# Substitutions in a minibinder against a mycobacterial DUF3291 protein

A tryptophan on one helix of the target, a DUF3291 domain-containing protein from Mycobacterium, marked a site where hydrophobic side chains lay among charged and polar ones. Variants of a 75-residue helical minibinder against this site were each compared with the parent sequence, meaning the best design up to that point. All structures and outcomes came from structure prediction, and binding was never measured.

Target sequence: MTTTQPGDVLANGEDGRSSSGGAKAAGQPPITPGAGLISTDWLPGPSDSTRLPVVVSFTDFHTESEKDWQQVAELGIKLAESWPIMHGAVGLWLWGKPAERRGGSLSVWDSRSDLRRFIRWPVHAEIVKNWRGRVRVESATWTDERFVPTVTWRRAEEHMRMPRRMAPGRQSTDD

Starting binder sequence: MGIWDIYFVLMFAVLRYKRSGGDPKFADEVYGLFEEFLRALRRALREATDPDDREYFRKLIQSMKDDFKRLLPGR

Computed backbone of the complex, before any changes:
Amino acid sequence: MTTTQPGDVLANGEDGRSSSGGAKAAGQPPITPGAGLISTDWLPGPSDSTRLPVVVSFTDFHTESEKDWQQVAELGIKLAESWPIMHGAVGLWLWGKPAERRGGSLSVWDSRSDLRRFIRWPVHAEIVKNWRGRVRVESATWTDERFVPTVTWRRAEEHMRMPRRMAPGRQSTDD
Amino acid sequence: MGIWDIYFVLMFAVLRYKRSGGDPKFADEVYGLFEEFLRALRRALREATDPDDREYFRKLIQSMKDDFKRLLPGR
Repeated sequence: MTTTQPGDVLANGEDGRSSSGGAKAAGQPPITPGAGLISTDWLPGPSDSTRLPVVVSFTDFHTESEKDWQQVAELGIKLAESWPIMHGAVGLWLWGKPAERRGGSLSVWDSRSDLRRFIRWPVHAEIVKNWRGRVRVESATWTDERFVPTVTWRRAEEHMRMPRRMAPGRQSTDD
Repeated sequence: MGIWDIYFVLMFAVLRYKRSGGDPKFADEVYGLFEEFLRALRRALREATDPDDREYFRKLIQSMKDDFKRLLPGR
């Protein structure tokens, strides 16, 4: 798509290629104050593919205890240390609701194959194996025509607000 | 801000510091958050009555002090 997006008219009226920072400029997600939700700044990956379709992955974990929450959150941060070299990753935010013993990630990828490679990465797969049965995880995956940080984050917040169902820990994948 | 909110913010500040290559500006931020977290952990240890909780907080305090010493030697 070569046309200017309506929401982008004021931001970079010239040729759009001179805008500051692409994925690096995604910044802090717009979080409602006082909601008990915190997040990292945007953690860019190696991909600059912000004008092409992207695959978005949202995860939402729940733990039974604050001790478990602390351990899972720590593992998430340690995995994020690899993001600068995570092939196909545009970037991610990590988010947390510690009072609810809850947290997760919102990651953006060039393709579903790149996301799948991350999911199967032995470091990630070992974490999943070790925490199976101790952490309830819900997830969602979708595609967007391009990465628009505010739109992406709004979609993630909708998933955070979904009511709990009779079968907690059930994973949801939209494609 | 609860204790685990402080922990989350501290851990991300550590990541930012490491990615900066040890920029002193980010070191000051890490130090301040570490002190805030340590104060919160010490309060939690004082208030805890369950022996398992007390041992958990004691170990976490020591782990954080050891990690901080490695991360910011000289502080």

## Helix 3 and the aromatic face of helix 1

D52W, in binder helix 3, was predicted to be strongly deleterious. Asp52 had only grazed target Lys67, and with tryptophan there the binder could not be placed reliably. Added bulk or the loss of a negative charge near the lysine may have been responsible.

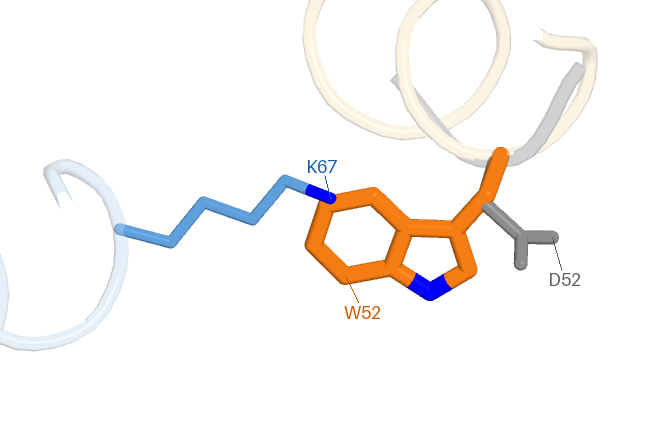
D52W overlaid on the parent pose near target Lys67, with the old side chain in gray, the new one in orange and target residues in blue. These views use one predicted model apiece and draw its polar contacts as dashes; the discussion ignores those that don't recur across predictions.

F8V/F12K, in helix 1, ranked far lower than the parent sequence. Phe8 had rested against target Ile38, Ser39, Trp69, Leu94 and Trp95, and Phe12 against Thr40 and Asp41. No dependable complex emerged, plausibly because both rings were removed and a charge was introduced beside a largely hydrophobic patch.

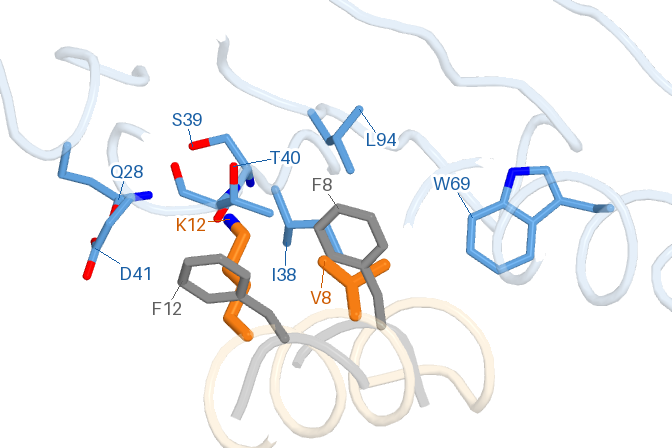
F8V/F12K overlaid on the parent pose, with target Ile38, Thr40, Asp41, Trp69 and Leu94.

Y56F raised computed binding sharply and was carried forward. In helix 3, Tyr56 had lain against target Lys67 and hydrogen-bonded to Gln70, whereas phenylalanine kept only the lysine contact. The hydroxyl may have cost more to desolvate than its bond repaid, although the contacts alone did not explain so large a gain.

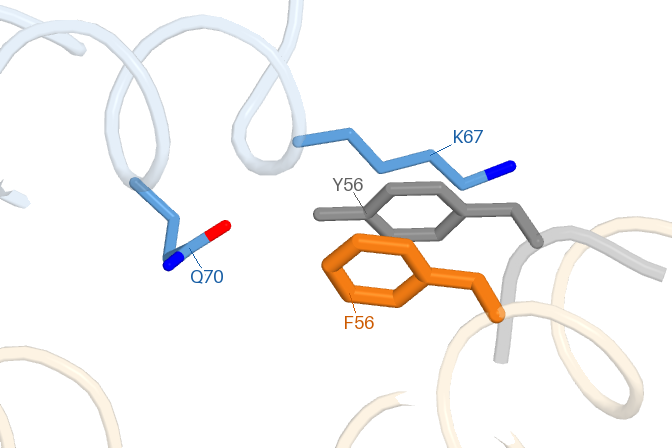
Y56F beside target Lys67 and Gln70.

Y7F was predicted to be neutral and was not retained. This helix 1 residue lost its hydrogen bond to target Gln70, but the ring still touched that residue and added Trp69 and Glu74. The broader packing perhaps offset the missing bond.

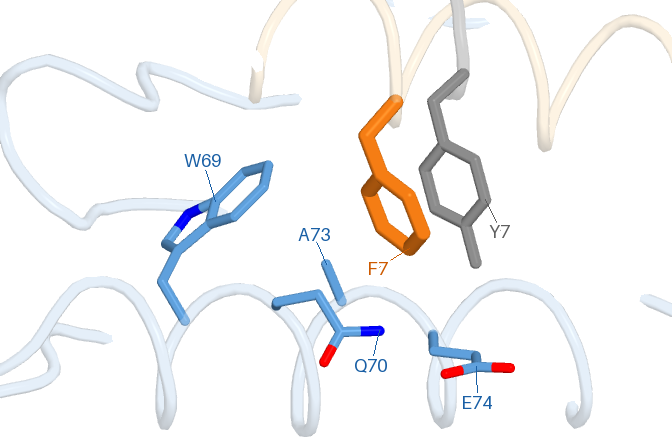
Y7F with target Trp69, Gln70, Ala73 and Glu74.

With Y7M/R16N, the modelled interaction became much weaker. Met7 touched target Gln70 without a hydrogen bond, and Asn16 made no stable contact where Arg16 had brushed target Asp41. Losing either the ring or the positive charge near the aspartate could have accounted for the decline.

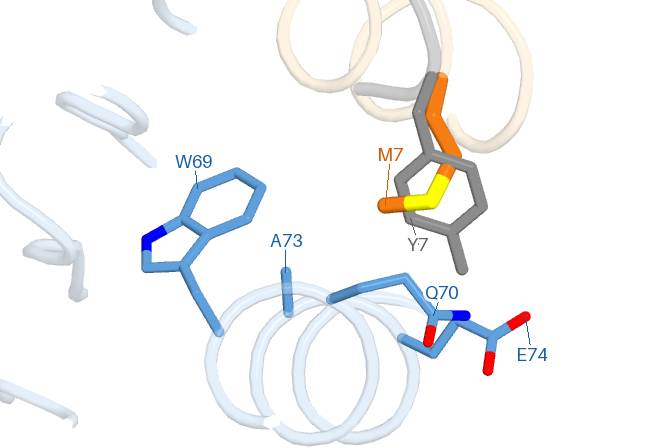
Y7M with target Trp69, Gln70, Ala73 and Glu74.

W4M was expected to reduce affinity greatly. Near the start of helix 1, Trp4 had hydrogen-bonded to target Glu66 while lying against Glu66, Trp69, Gln70 and Pro98. Methionine offers neither a broad flat surface nor an indole NH, which may explain why the design had no well-defined placement.

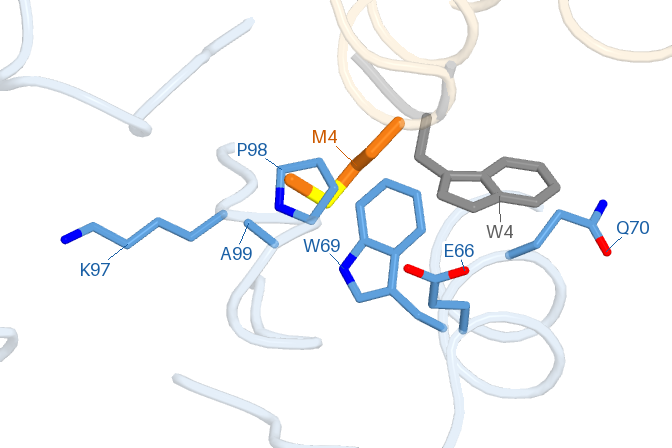
W4M overlaid on the parent pose among target Glu66, Trp69, Gln70 and Pro98.

F8Y/F12H also ranked far lower. The phenylalanine contacts around target Ile38, Thr40 and Trp95 gave way to an uncertain binding mode. Both replacements were aromatic but more polar, suggesting that aromatic character was not enough at one or both positions.

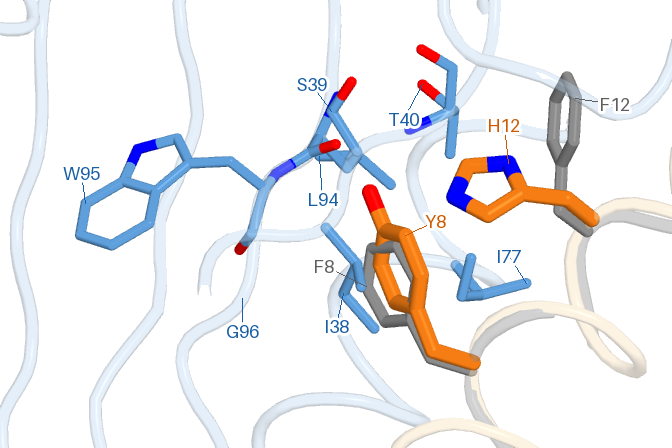
F8Y/F12H overlaid on the parent pose near target Ile38, Thr40, Ile77, Leu94 and Trp95.

## The surface around target Ile38, Pro98 and Gln70

Computed binding fell steeply with D5Y/D52G. Binder Asp5 had sat against target Ile38 and Pro98, and Asp52 at the fringe of Lys67, but the new design could not be positioned with confidence. Crowding at position 5, a helix-destabilizing glycine and the loss of negative charge were all possible causes.

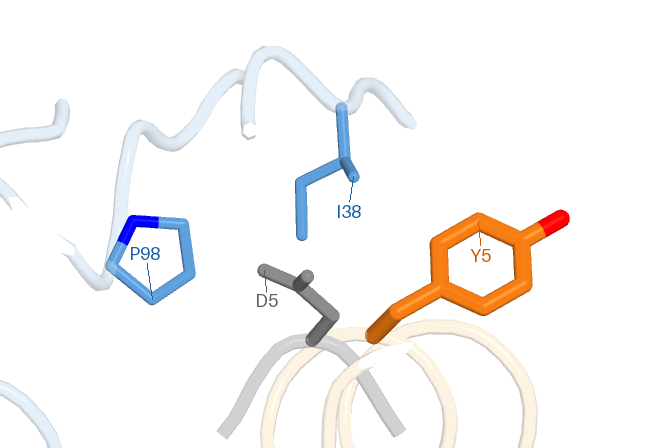
D5Y next to target Ile38 and Pro98.

D5E left the ranking essentially unchanged, so the parent sequence kept aspartate. Glutamate met the same target residues, Ile38 and Pro98. The position apparently had room for an extra methylene group when the charge was preserved.

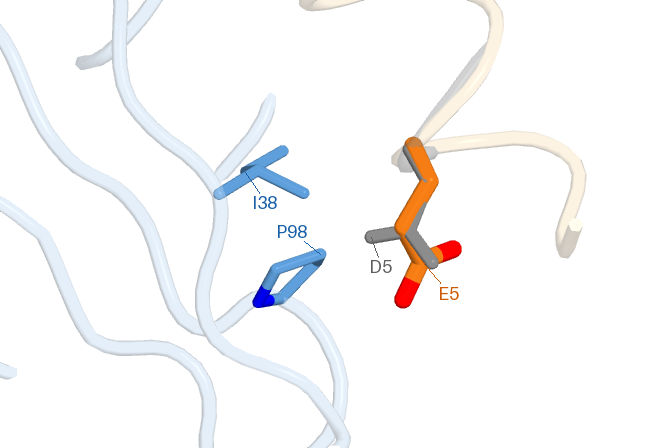
D5E next to target Ile38 and Pro98.

Y7K was predicted to be highly deleterious. Tyr7 had both packed against and hydrogen-bonded to target Gln70, and the lysine design yielded no trustworthy pose. Since phenylalanine had been tolerated, replacing the ring with a flexible, charged chain probably mattered more than losing the hydroxyl.

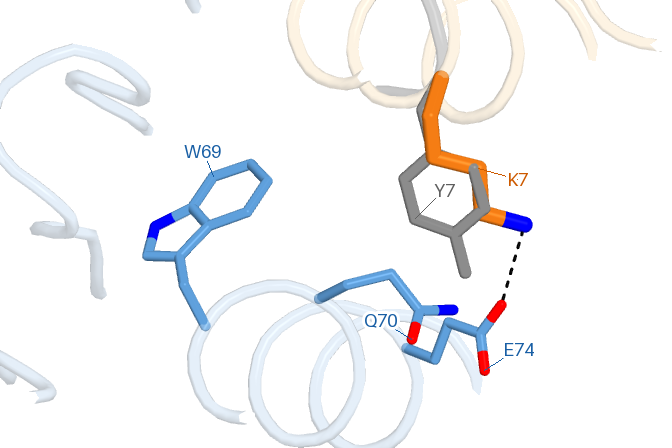
Y7K with target Trp69, Gln70 and Glu74.

Y7A/F12K weakened the modelled interaction severely. It removed the rings that had met target Gln70 on one side and Thr40 and Asp41 on the other, leaving the binder's orientation unresolved. F12K had again been paired with another substitution, so its own share remained unknown.

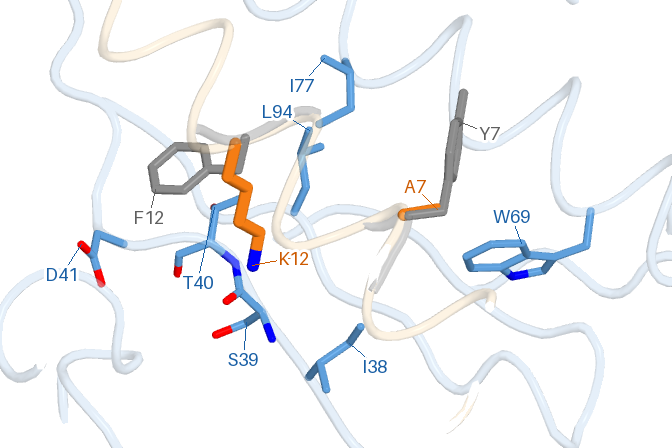
Y7A/F12K overlaid on the parent pose, with target Ile38, Thr40, Asp41, Trp69 and Ile77.

A large loss of affinity was expected for D5W. Where aspartate had fitted against target Ile38 and Pro98, tryptophan gave no reliable arrangement. Together with the glutamate and tyrosine designs, this suggested that position 5 suited a modest acidic side chain better than a bulky ring.

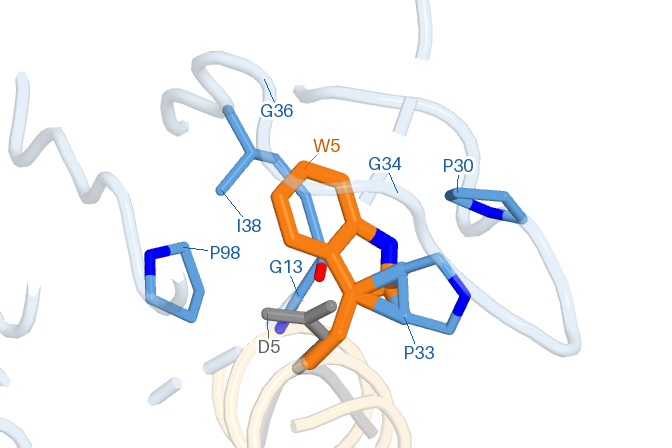
D5W among target Pro30, Pro33, Ile38 and Pro98.

## Helix 1 from target Trp95 to Pro84

L15F ranked far below the parent sequence. Leucine and phenylalanine both contacted target Leu43, Ala80 and Glu81, so the contacts did not account for the drop. The larger, rigid ring may have fitted the same space less well.

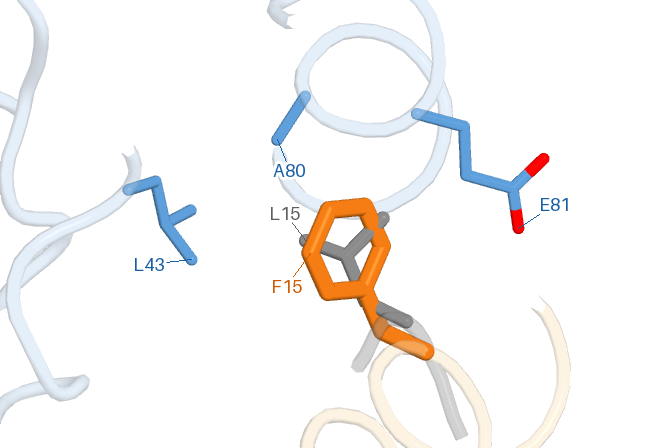
L15F against target Leu43, Ala80 and Glu81.

F8A/R19L was predicted to be beneficial, and this design became the parent sequence. Ala8 retained only target Ile38 from the broad footprint of Phe8, while Leu19 touched Glu81 and Pro84 instead of Leu43 and Pro84. Elsewhere, binder Phe12 gained packing with target Trp95, Leu15 with Ile77, and Lys18 with Glu81. A small, helix-favoring alanine may have let helix 1 settle differently, with Phe12 taking over part of the vacated surface. The earlier F8V/F12K design had lacked a ring at position 12 to do this.

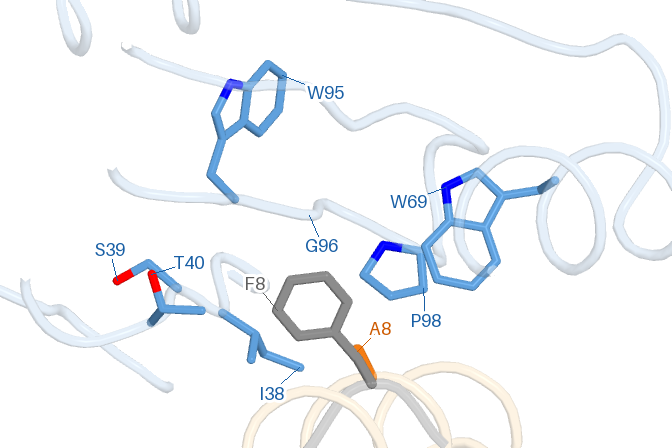
F8A with target Ile38, Ser39, Trp69 and Trp95.

## The rims and center of the interface

Computed binding held level with Y7F/F56Y, and neither substitution was kept. Binder position 7 lost its hydrogen bond to target Gln70 but stayed against Trp69 and Gln70, while Tyr56 regained a bond to Gln70 and still touched Lys67. One hydroxyl may have stood in for the other, and the earlier advantage of Phe56 seemed to depend on its surroundings.

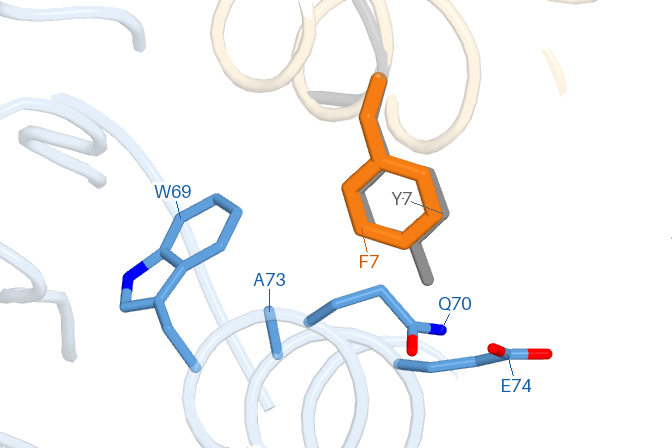
Y7F beside target Trp69, Gln70, Ala73 and Glu74.

The reversion L19R was predicted to be neutral, and leucine stayed. Arginine kept target Pro84, exchanged Glu81 for Leu43 and Pro44, and hydrogen-bonded to the Pro44 backbone. Binder Phe56 also gained contact with target Gln70, while Leu15 lost Ile77. Because restoring arginine made little difference, the benefit of F8A/R19L most likely came from F8A.

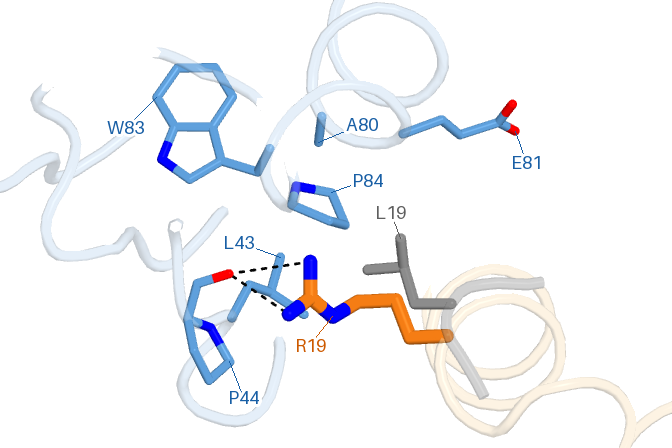
L19R near target Leu43, Pro44, Glu81 and Pro84.

F12L made the modelled interaction far weaker. In this parent sequence, Phe12 spanned target Ile38, Ser39, Thr40, Ile77, Leu94 and Trp95, whereas leucine reached only the loop from Ile38 to Thr40. Hydrophobicity alone appeared insufficient without the reach to cover the target's helix and strand as well.

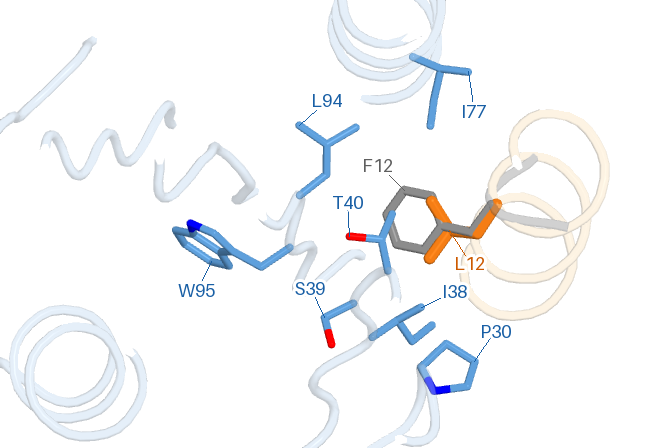
F12L with target Ile38, Ser39, Thr40, Ile77, Leu94 and Trp95.

## The whole interface

The best design carried F8A/R19L/Y56F, ranked far higher than the starting binder and had a confidently predicted interface.

Final binder sequence: MGIWDIYAVLMFAVLRYKLSGGDPKFADEVYGLFEEFLRALRRALREATDPDDREFFRKLIQSMKDDFKRLLPGR

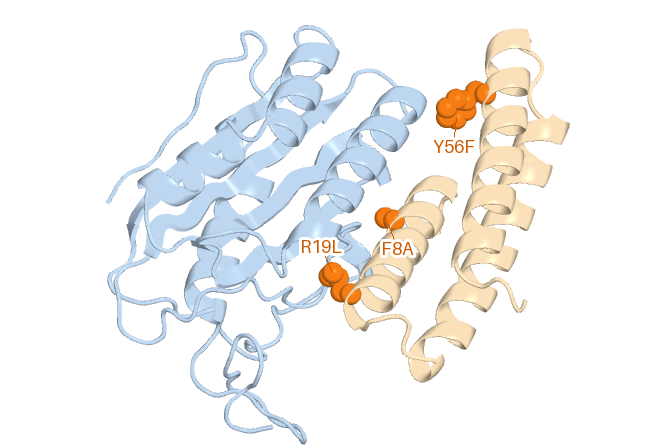
The final complex, with the target in pale blue, the binder in pale orange and the F8A/R19L/Y56F side chains as orange spheres.

The predictions favored an interface carried mainly by binder helix 1: tryptophan at position 4 against target Glu66 and Trp69, tyrosine or phenylalanine at 7 against Gln70, phenylalanine at 12 reaching Ile77, Leu94 and Trp95, and leucine at 15 against Leu43 and Ala80. Alanine was preferred at position 8 alongside Phe12. Position 5 accepted either acidic residue, and position 19 either leucine or arginine. On helix 3, phenylalanine at 56 was favored, at least with Tyr7 present. Binder Arg16, Lys18 and Asp53 formed salt bridges with target Asp41, Glu81 and Lys67, respectively, although none was varied alone.

The predictions argued against bulky rings at binder positions 5, 15 and 52, against non-aromatic side chains at 4, 7 and 12, and against making 8 and 12 more polar together.